# Substitutions in a minibinder against an HxlR-family regulator

The target is an HxlR-family transcriptional regulator from Reinekea.

Target sequence: MKKHKDYDCNLGCMVENTLEIIRGKWKGIVLTLLFDKCYRFNELQRQMPGVTQRILTKQLRELEQAGLVVREVLSLKPFAVCYSLTDLGRTLKPVMHCLKQWSLDHGHEVYALETVQD

Starting binder sequence: SAFEYMMEALEEAKKRGDKGEAYHDVKNVLADPAHRKQLGISEDEEERLSAVLREYDPLVEKKWEEEDAEAEEEQNQ

Backbone model:
């Protein structure tokens, strides 16, 4: 699914590699939620207004395939599964924090993002 | 057993007419061979669970289509 690009690191390939792993509207939100606790599927959906079950299923599968998220059996009676971060996934916490902080500090200065009247 | 609890969860969800965390939980576990091995789900048990999930599939697909249409409407508004 995801491909490692064989190009010169002087062309920013490492940054692009990271962005490709976490890109999209929903993956960053999922990761941020999972830093706090594990979530059942419908719990995640309720925290993510506008996401459909089909879209959320796809995002979670891609994060699992990347080795960032894992499904854990939460209980047998009742049978329930939750999603949590792998050790590798947890290493993204400072990365996501920096992205969030930049957006808090400067996001209002980016005109093209929403085309919203101020 | 894990099989019995998974089957019970699907049957309860079906009786409630529930959109059903149980459907997603069971389907996702069955899709992963490592989980099937970890939980001791035999091939026969996997087939029996899959048969119940196939009864659910049309209902879930219909709901997914409805959600997708609503999301597209909101984005286009």
């Amino acid at each position: 699914m995801k491909k490692h690009k064989d190009y010169d690191c002087n062309l920013g390939c490492m940054v692009e590699n990271t962005l490709e792993i976490i890109r999209g509207k929903w993956k960053g939100i999922v990761l941020t939620l999972l830093f706090d606790k594990c979530y059942r599927f419908n719990e995640l959906q309720r925290q993510m207004p506008g996401v459909t079950q089909r879209i959320l299923t796809k995002q979670l599968r891609e994060l699992e395939q990347a080795g960032l998220v894992v499904r854990e059996v939460l209980s047998l009676k009742p049978f329930a599964v939750c999603y949590s971060l792998t050790d590798l996934g947890r290493t993204l916490k400072p990365v996501m924090h920096c992205l969030k902080q930049w957006s808090l500090d400067h996001g209002h200065e980016v005109y093209a993002l929403e085309t919203v009247q101020d | 057993s894990a099989f019995e609890y998974m089957m019970e969860a699907l049957e309860e969800a079906k009786k409630r007419g529930d959109k059903g965390e149980a459907y997603h939980d069971v389907k996702n576990v069955l899709a992963d061979p490592a989980h099937r091995k970890q939980l001791g789900i035999s091939e026969d048990e996997e087939e029996r669970l899959s048969a119940v999930l196939r009864e659910y599939d049309p209902l879930v697909e219909k709901k997914w289509e409805e959600e997708d249409a609503e999301a597209e409407e909101e984005q286009n508004q």

All structures and outcomes described here are computed predictions, not laboratory measurements.

## Round 1: W64M

With W64M, in the binder's fourth helix, the modelled interface improves, and the variant becomes the running best. The starting design cannot be placed reliably on the target, whereas Met64 now rests against target Gln53 and Arg54. A slender, flexible side chain may fit beside these long polar residues more easily than a rigid indole.

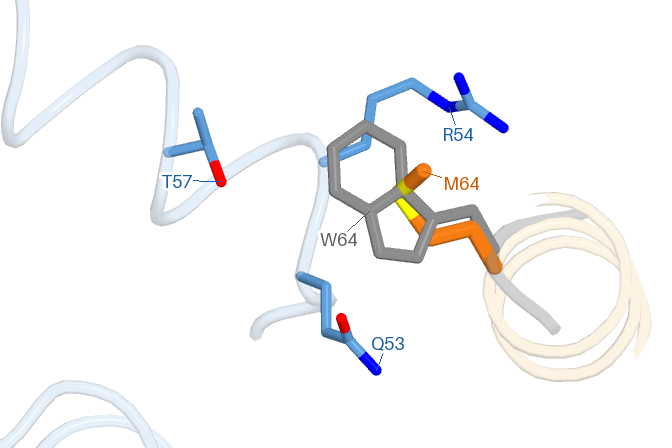
W64M beside target Gln53, Arg54 and Thr57, with the old side chain gray, the new one orange and target residues blue. In every panel, a dashed line is a polar contact in that particular model; the discussion ignores those that don't recur across predictions.

## Round 2: E67I

E67I, one turn along the same helix, is predicted to be severely damaging and is discarded. Binder Glu67 hydrogen-bonds to target Gln45 and Gln53, including the latter's backbone, and lies against Thr52. An isoleucine side chain cannot form such bonds, which probably explains why the variant has no dependable binding mode.

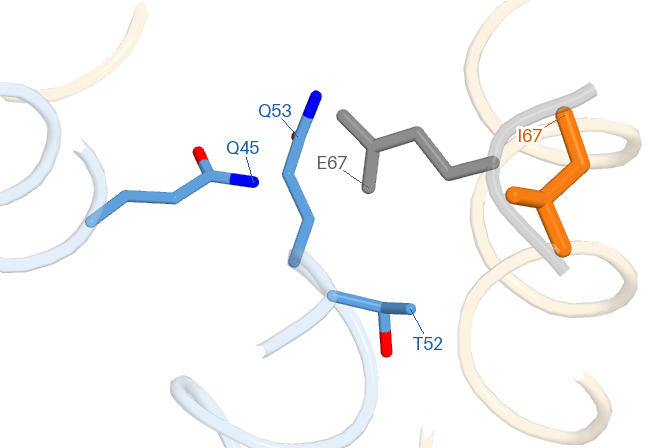
E67I laid onto the earlier design's pose, with target Gln45, Thr52 and Gln53.

## Round 3: H24L and N28G

Together, H24L and N28G in the second helix come out far ahead in the prediction, and both are kept. Binder His24 touches target Phe41 and hydrogen-bonds to Gln53; Leu24 packs against both, while its backbone bonds to target Arg71. Binder Gly28 only grazes Arg71, giving up the hydrogen bonds of Asn28 to target Arg71 and Tyr83.

Nearby, binder Glu21 gains hydrogen bonds to the backbone of target Phe41 and Asn42, and binder Asp25 leaves target Ala80. The helix seems to seat better, but this round cannot divide the credit between the substitutions.

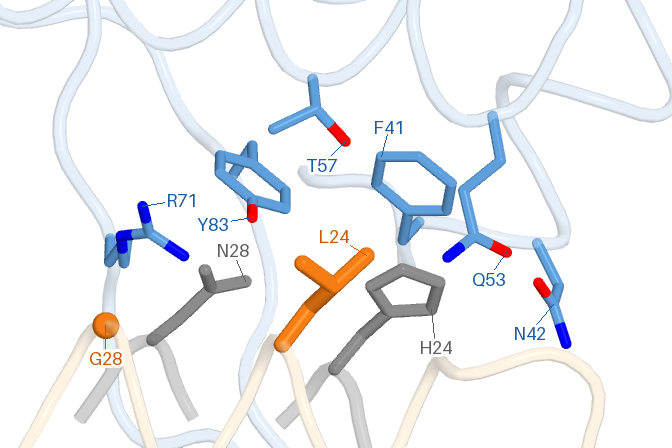
H24L and N28G with target Phe41, Asn42, Gln53, Thr57, Arg71 and Tyr83.

## Round 4: M64F

The modelled interface deteriorates with M64F, so methionine stays. Both side chains lie against target Gln53 and Arg54, and the contacts alone do not explain the difference. As with tryptophan, a stiff aromatic ring may adapt less well to this surface.

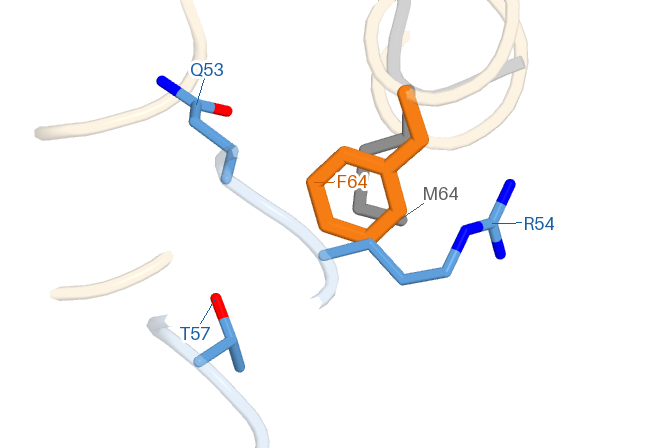
M64F with target Gln53, Arg54 and Thr57.

## Round 5: G20V

G20V, in the second helix, is predicted to be helpful and joins the running best. Glycine scarcely reaches target Gln53, but valine packs against it, plausibly filling a gap. Binder Leu24 loses its contact with Gln53, while binder Ala9, Glu21 and Glu67 gain packing against target Phe79, Phe41 and Gln53, respectively.

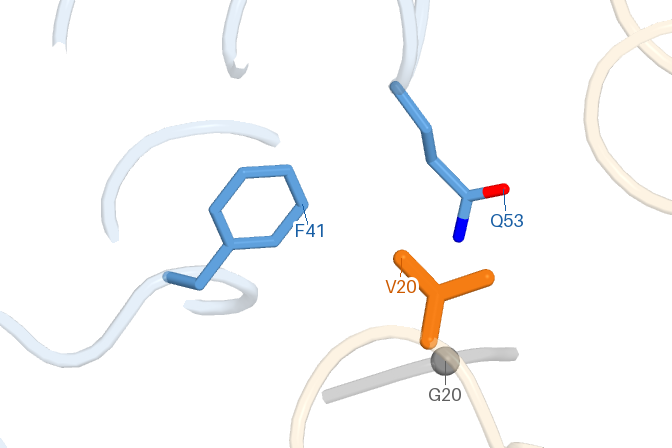
G20V with target Phe41 and Gln53.

## Round 6: E65D

E65D, in the fourth helix, is predicted to be harmless but brings no gain and is not kept. Aspartate forms a salt bridge with target Arg54, which the glutamate only brushes. Binder Glu61 and Asp68 already pair with that arginine, so another acidic partner may add little.

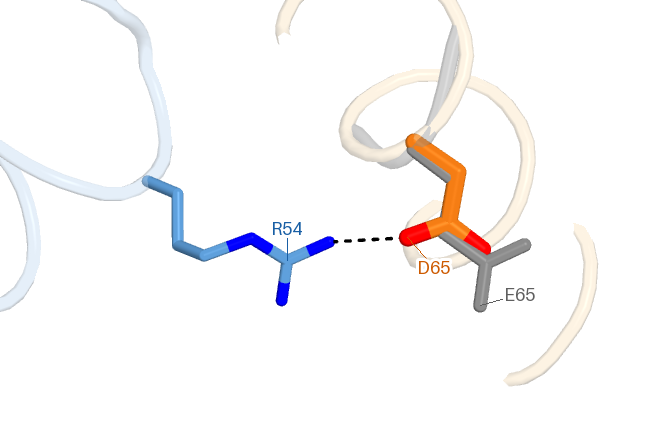
E65D with target Arg54.

## Round 7: H35M

The prediction is essentially unchanged by H35M in the third helix, and histidine is retained. Methionine preserves the packing against target Arg71 but loses the hydrogen bond to its backbone. Binder Val20 gains contact with target Phe41 as binder Val26 loses target Phe79, so the changes may offset one another.

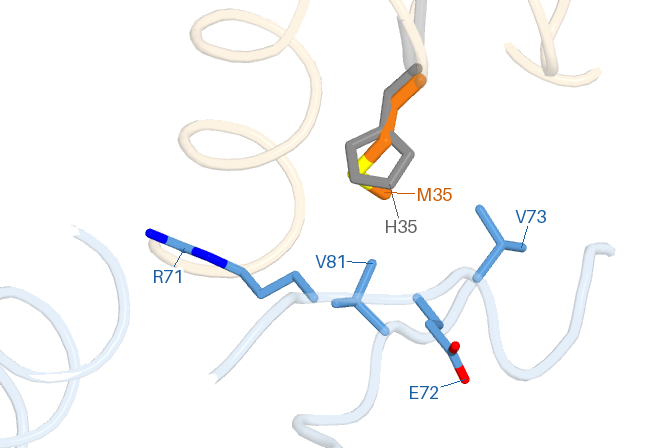
H35M with target Arg71, Glu72, Val73 and Val81.

## Round 8: G28N

The reversion G28N comes out behind in the prediction, and glycine stays. Asparagine presses against target Arg71, and binder Asp25 gains contact with target Phe79, but the hydrogen bond from the backbone of binder Leu24 to Arg71 disappears. Glycine thus contributes in its own right, perhaps by leaving the arginine room to reach the helix backbone.

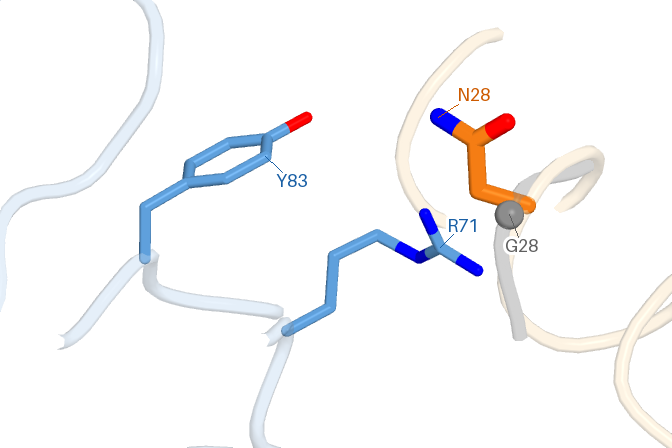
G28N with target Arg71 and Tyr83.

## Round 9: K63R

K63R, in the fourth helix, leaves the modelled interface about level and is not adopted. Lysine and arginine both make only glancing contact with target Gln53, so exchanging one long, positive side chain for another probably matters little.

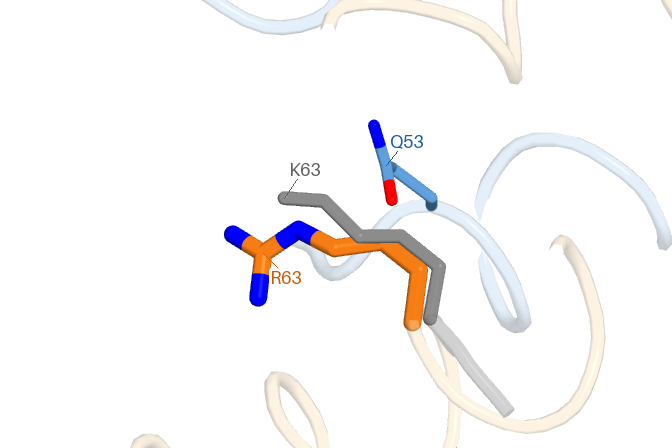
K63R with target Gln53.

## Round 10: M64A

With M64A the modelled interface deteriorates sharply, and the substitution is rejected. Alanine still touches target Arg54 but no longer reaches Gln53. The packing that binder Ala9, Glu21 and Glu67 gained in round 5 also vanishes. Taken with the aromatic variants, this suggests that position 64 needs both length and flexibility.

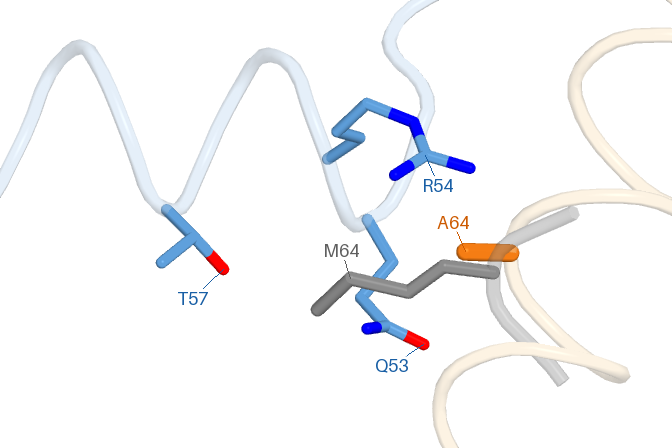
M64A with target Gln53, Arg54 and Thr57.

## Round 11: D25R

D25R, a charge reversal in the second helix, is predicted to be very harmful and is dropped. Binder Asp25 forms a salt bridge with target Arg40 and a hydrogen bond to the backbone of Val81. Arginine loses both, although it still touches Val81 and bonds to the backbone of target Phe79.

Binder Glu21 also loses its packing against target Arg40 and its bonds to the backbone of Phe41 and Asn42. A positive charge beside Arg40 probably unsettles this whole polar network.

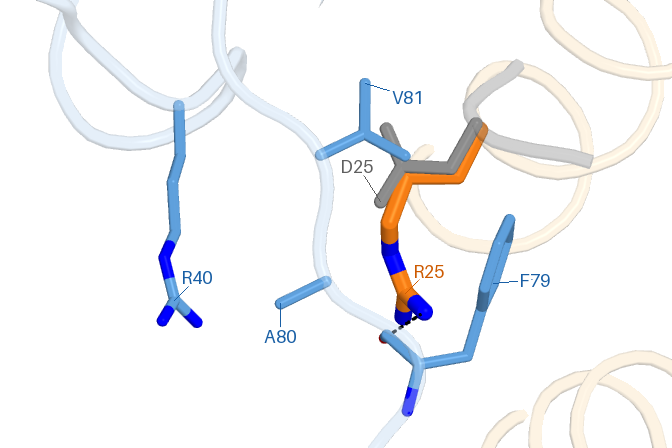
D25R with target Arg40, Phe79, Ala80 and Val81.

## Round 12: V26M and H35L

V26M and H35L, in the second and third helices, are predicted to be tolerated together, without benefit, and neither is kept. Binder Met26 meets target Phe79 as valine does. Binder Leu35 stays against target Arg71 but lacks histidine's bond to its backbone, and binder Leu39 gains contact with Phe79. As in round 7, that bond appears dispensable.

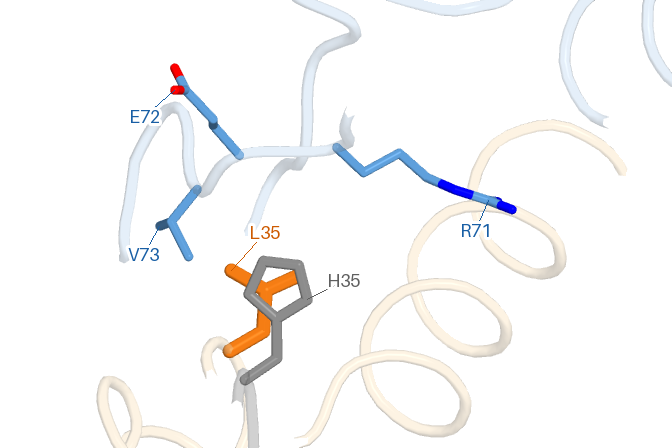
H35L with target Arg71, Glu72 and Val73.

## Round 13: A2P

A2P, at the start of the first helix, comes out even in the prediction, so alanine remains. Proline rests on target Leu76, which alanine hardly reaches. Extra nonpolar contact so close to the binder's terminus may be too peripheral to matter.

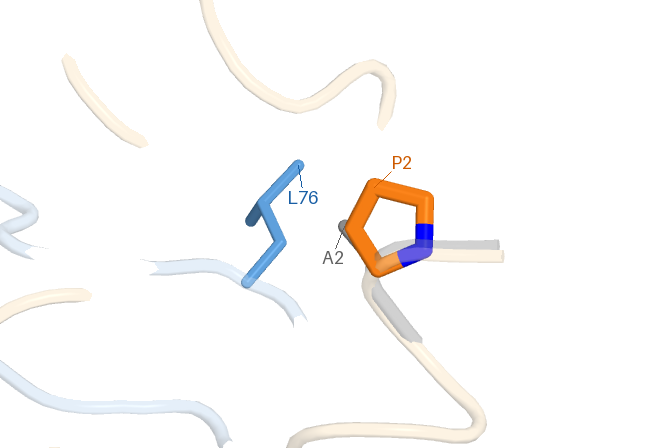
A2P with target Leu76.

## Round 14: D68N

D68N, in the fourth helix, is predicted to be neutral and is not carried forward. The salt bridge to target Arg54 gives way to a hydrogen bond with target Thr52. The new bond may compensate, or the charge at this position may simply contribute little.

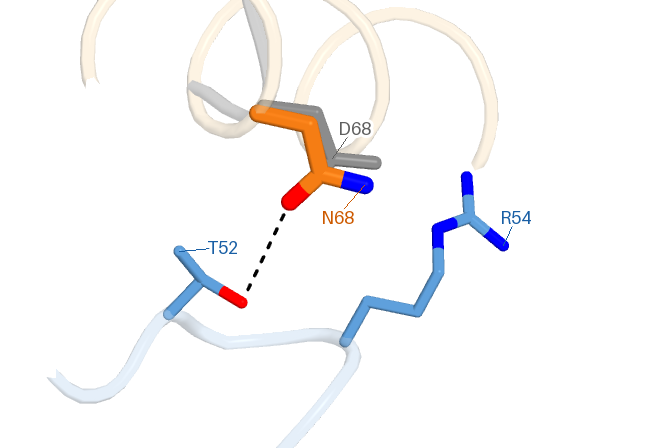
D68N with target Thr52 and Arg54.

## Round 15: L24H and M64W

Restoring two starting residues through L24H and M64W comes out far behind in the prediction, and the running best stands. Binder His24 touches target Phe41 and Thr57 but lacks the backbone bond to Arg71. Binder Trp64 hydrogen-bonds to target Gln53 and lies against Gln53, Arg54 and Thr57. Meanwhile, binder Ala9 and Glu21 lose their packing against target Phe79 and Phe41, respectively.

The new local contacts seem to come at the expense of the overall fit, though neither substitution can be blamed alone.

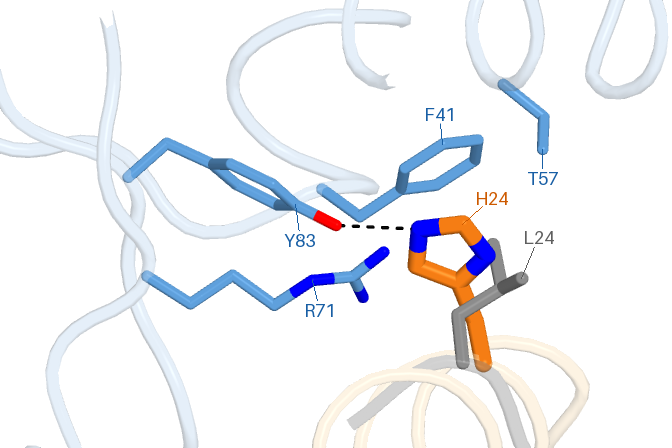
L24H with target Phe41, Thr57, Arg71 and Tyr83.

## Round 16: D68E

The modelled interface holds steady with D68E, and aspartate is retained. Glutamate preserves the salt bridge to target Arg54 and adds packing through its longer chain. Since asparagine also performs similarly, position 68 appears to accept several polar side chains.

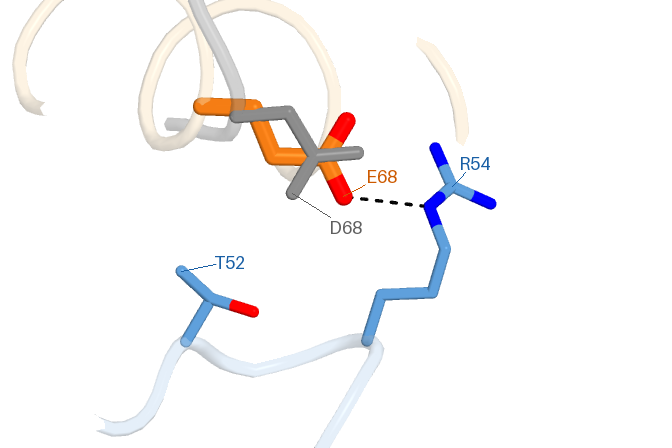
D68E with target Thr52 and Arg54.

## Round 17: A71T

A71T, further along the fourth helix, is predicted to be neither advantageous nor damaging and is left out. Threonine settles against target Thr52, which alanine only skims, while binder Ala9 loses contact with target Phe79. The gain and loss may cancel.

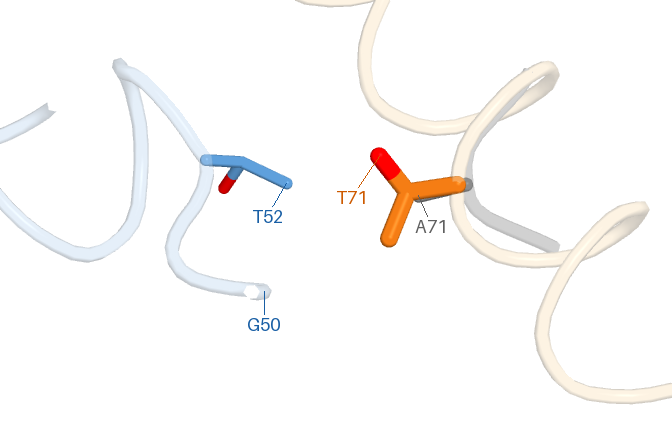
A71T with target Gly50 and Thr52.

## The overall best design

The best design is the one from round 5, carrying G20V, H24L, N28G and W64M. It comes out far ahead of the start in the prediction, and its interface is modelled with confidence.

Final binder sequence: SAFEYMMEALEEAKKRGDKVEAYLDVKGVLADPAHRKQLGISEDEEERLSAVLREYDPLVEKKMEEEDAEAEEEQNQ

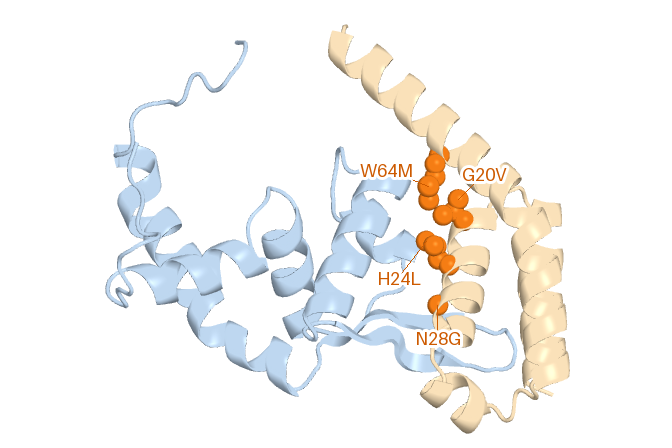
The final complex, with the target pale blue, the binder pale orange and side chains that differ from the start as orange spheres.

## What this target wants from a binder

The predictions favor acidic side chains at the binder's polar anchors. Glu21 and Asp25 pair with target Arg40 and bond to the target's backbone, while binder Glu67 bonds to target Gln45 and Gln53.

Around these anchors, they favor nonpolar side chains of moderate size: binder Val20 against target Gln53, binder Leu24 against target Phe41, and a flexible binder Met64 across target Gln53 and Arg54. Glycine is preferred to asparagine at binder position 28, apparently to make room for target Arg71. Binder Met6, Ala9, Val26 and Val29 also give target Phe79 a nonpolar surface to rest on.

The predictions argue against arginine at binder position 25, isoleucine at 67, and either an aromatic ring or alanine at 64. The substitutions tried at positions 2, 26, 35, 63, 65, 68 and 71 make little difference, even when they add a contact. A new contact is best judged together with what happens to the rest of the modelled interface.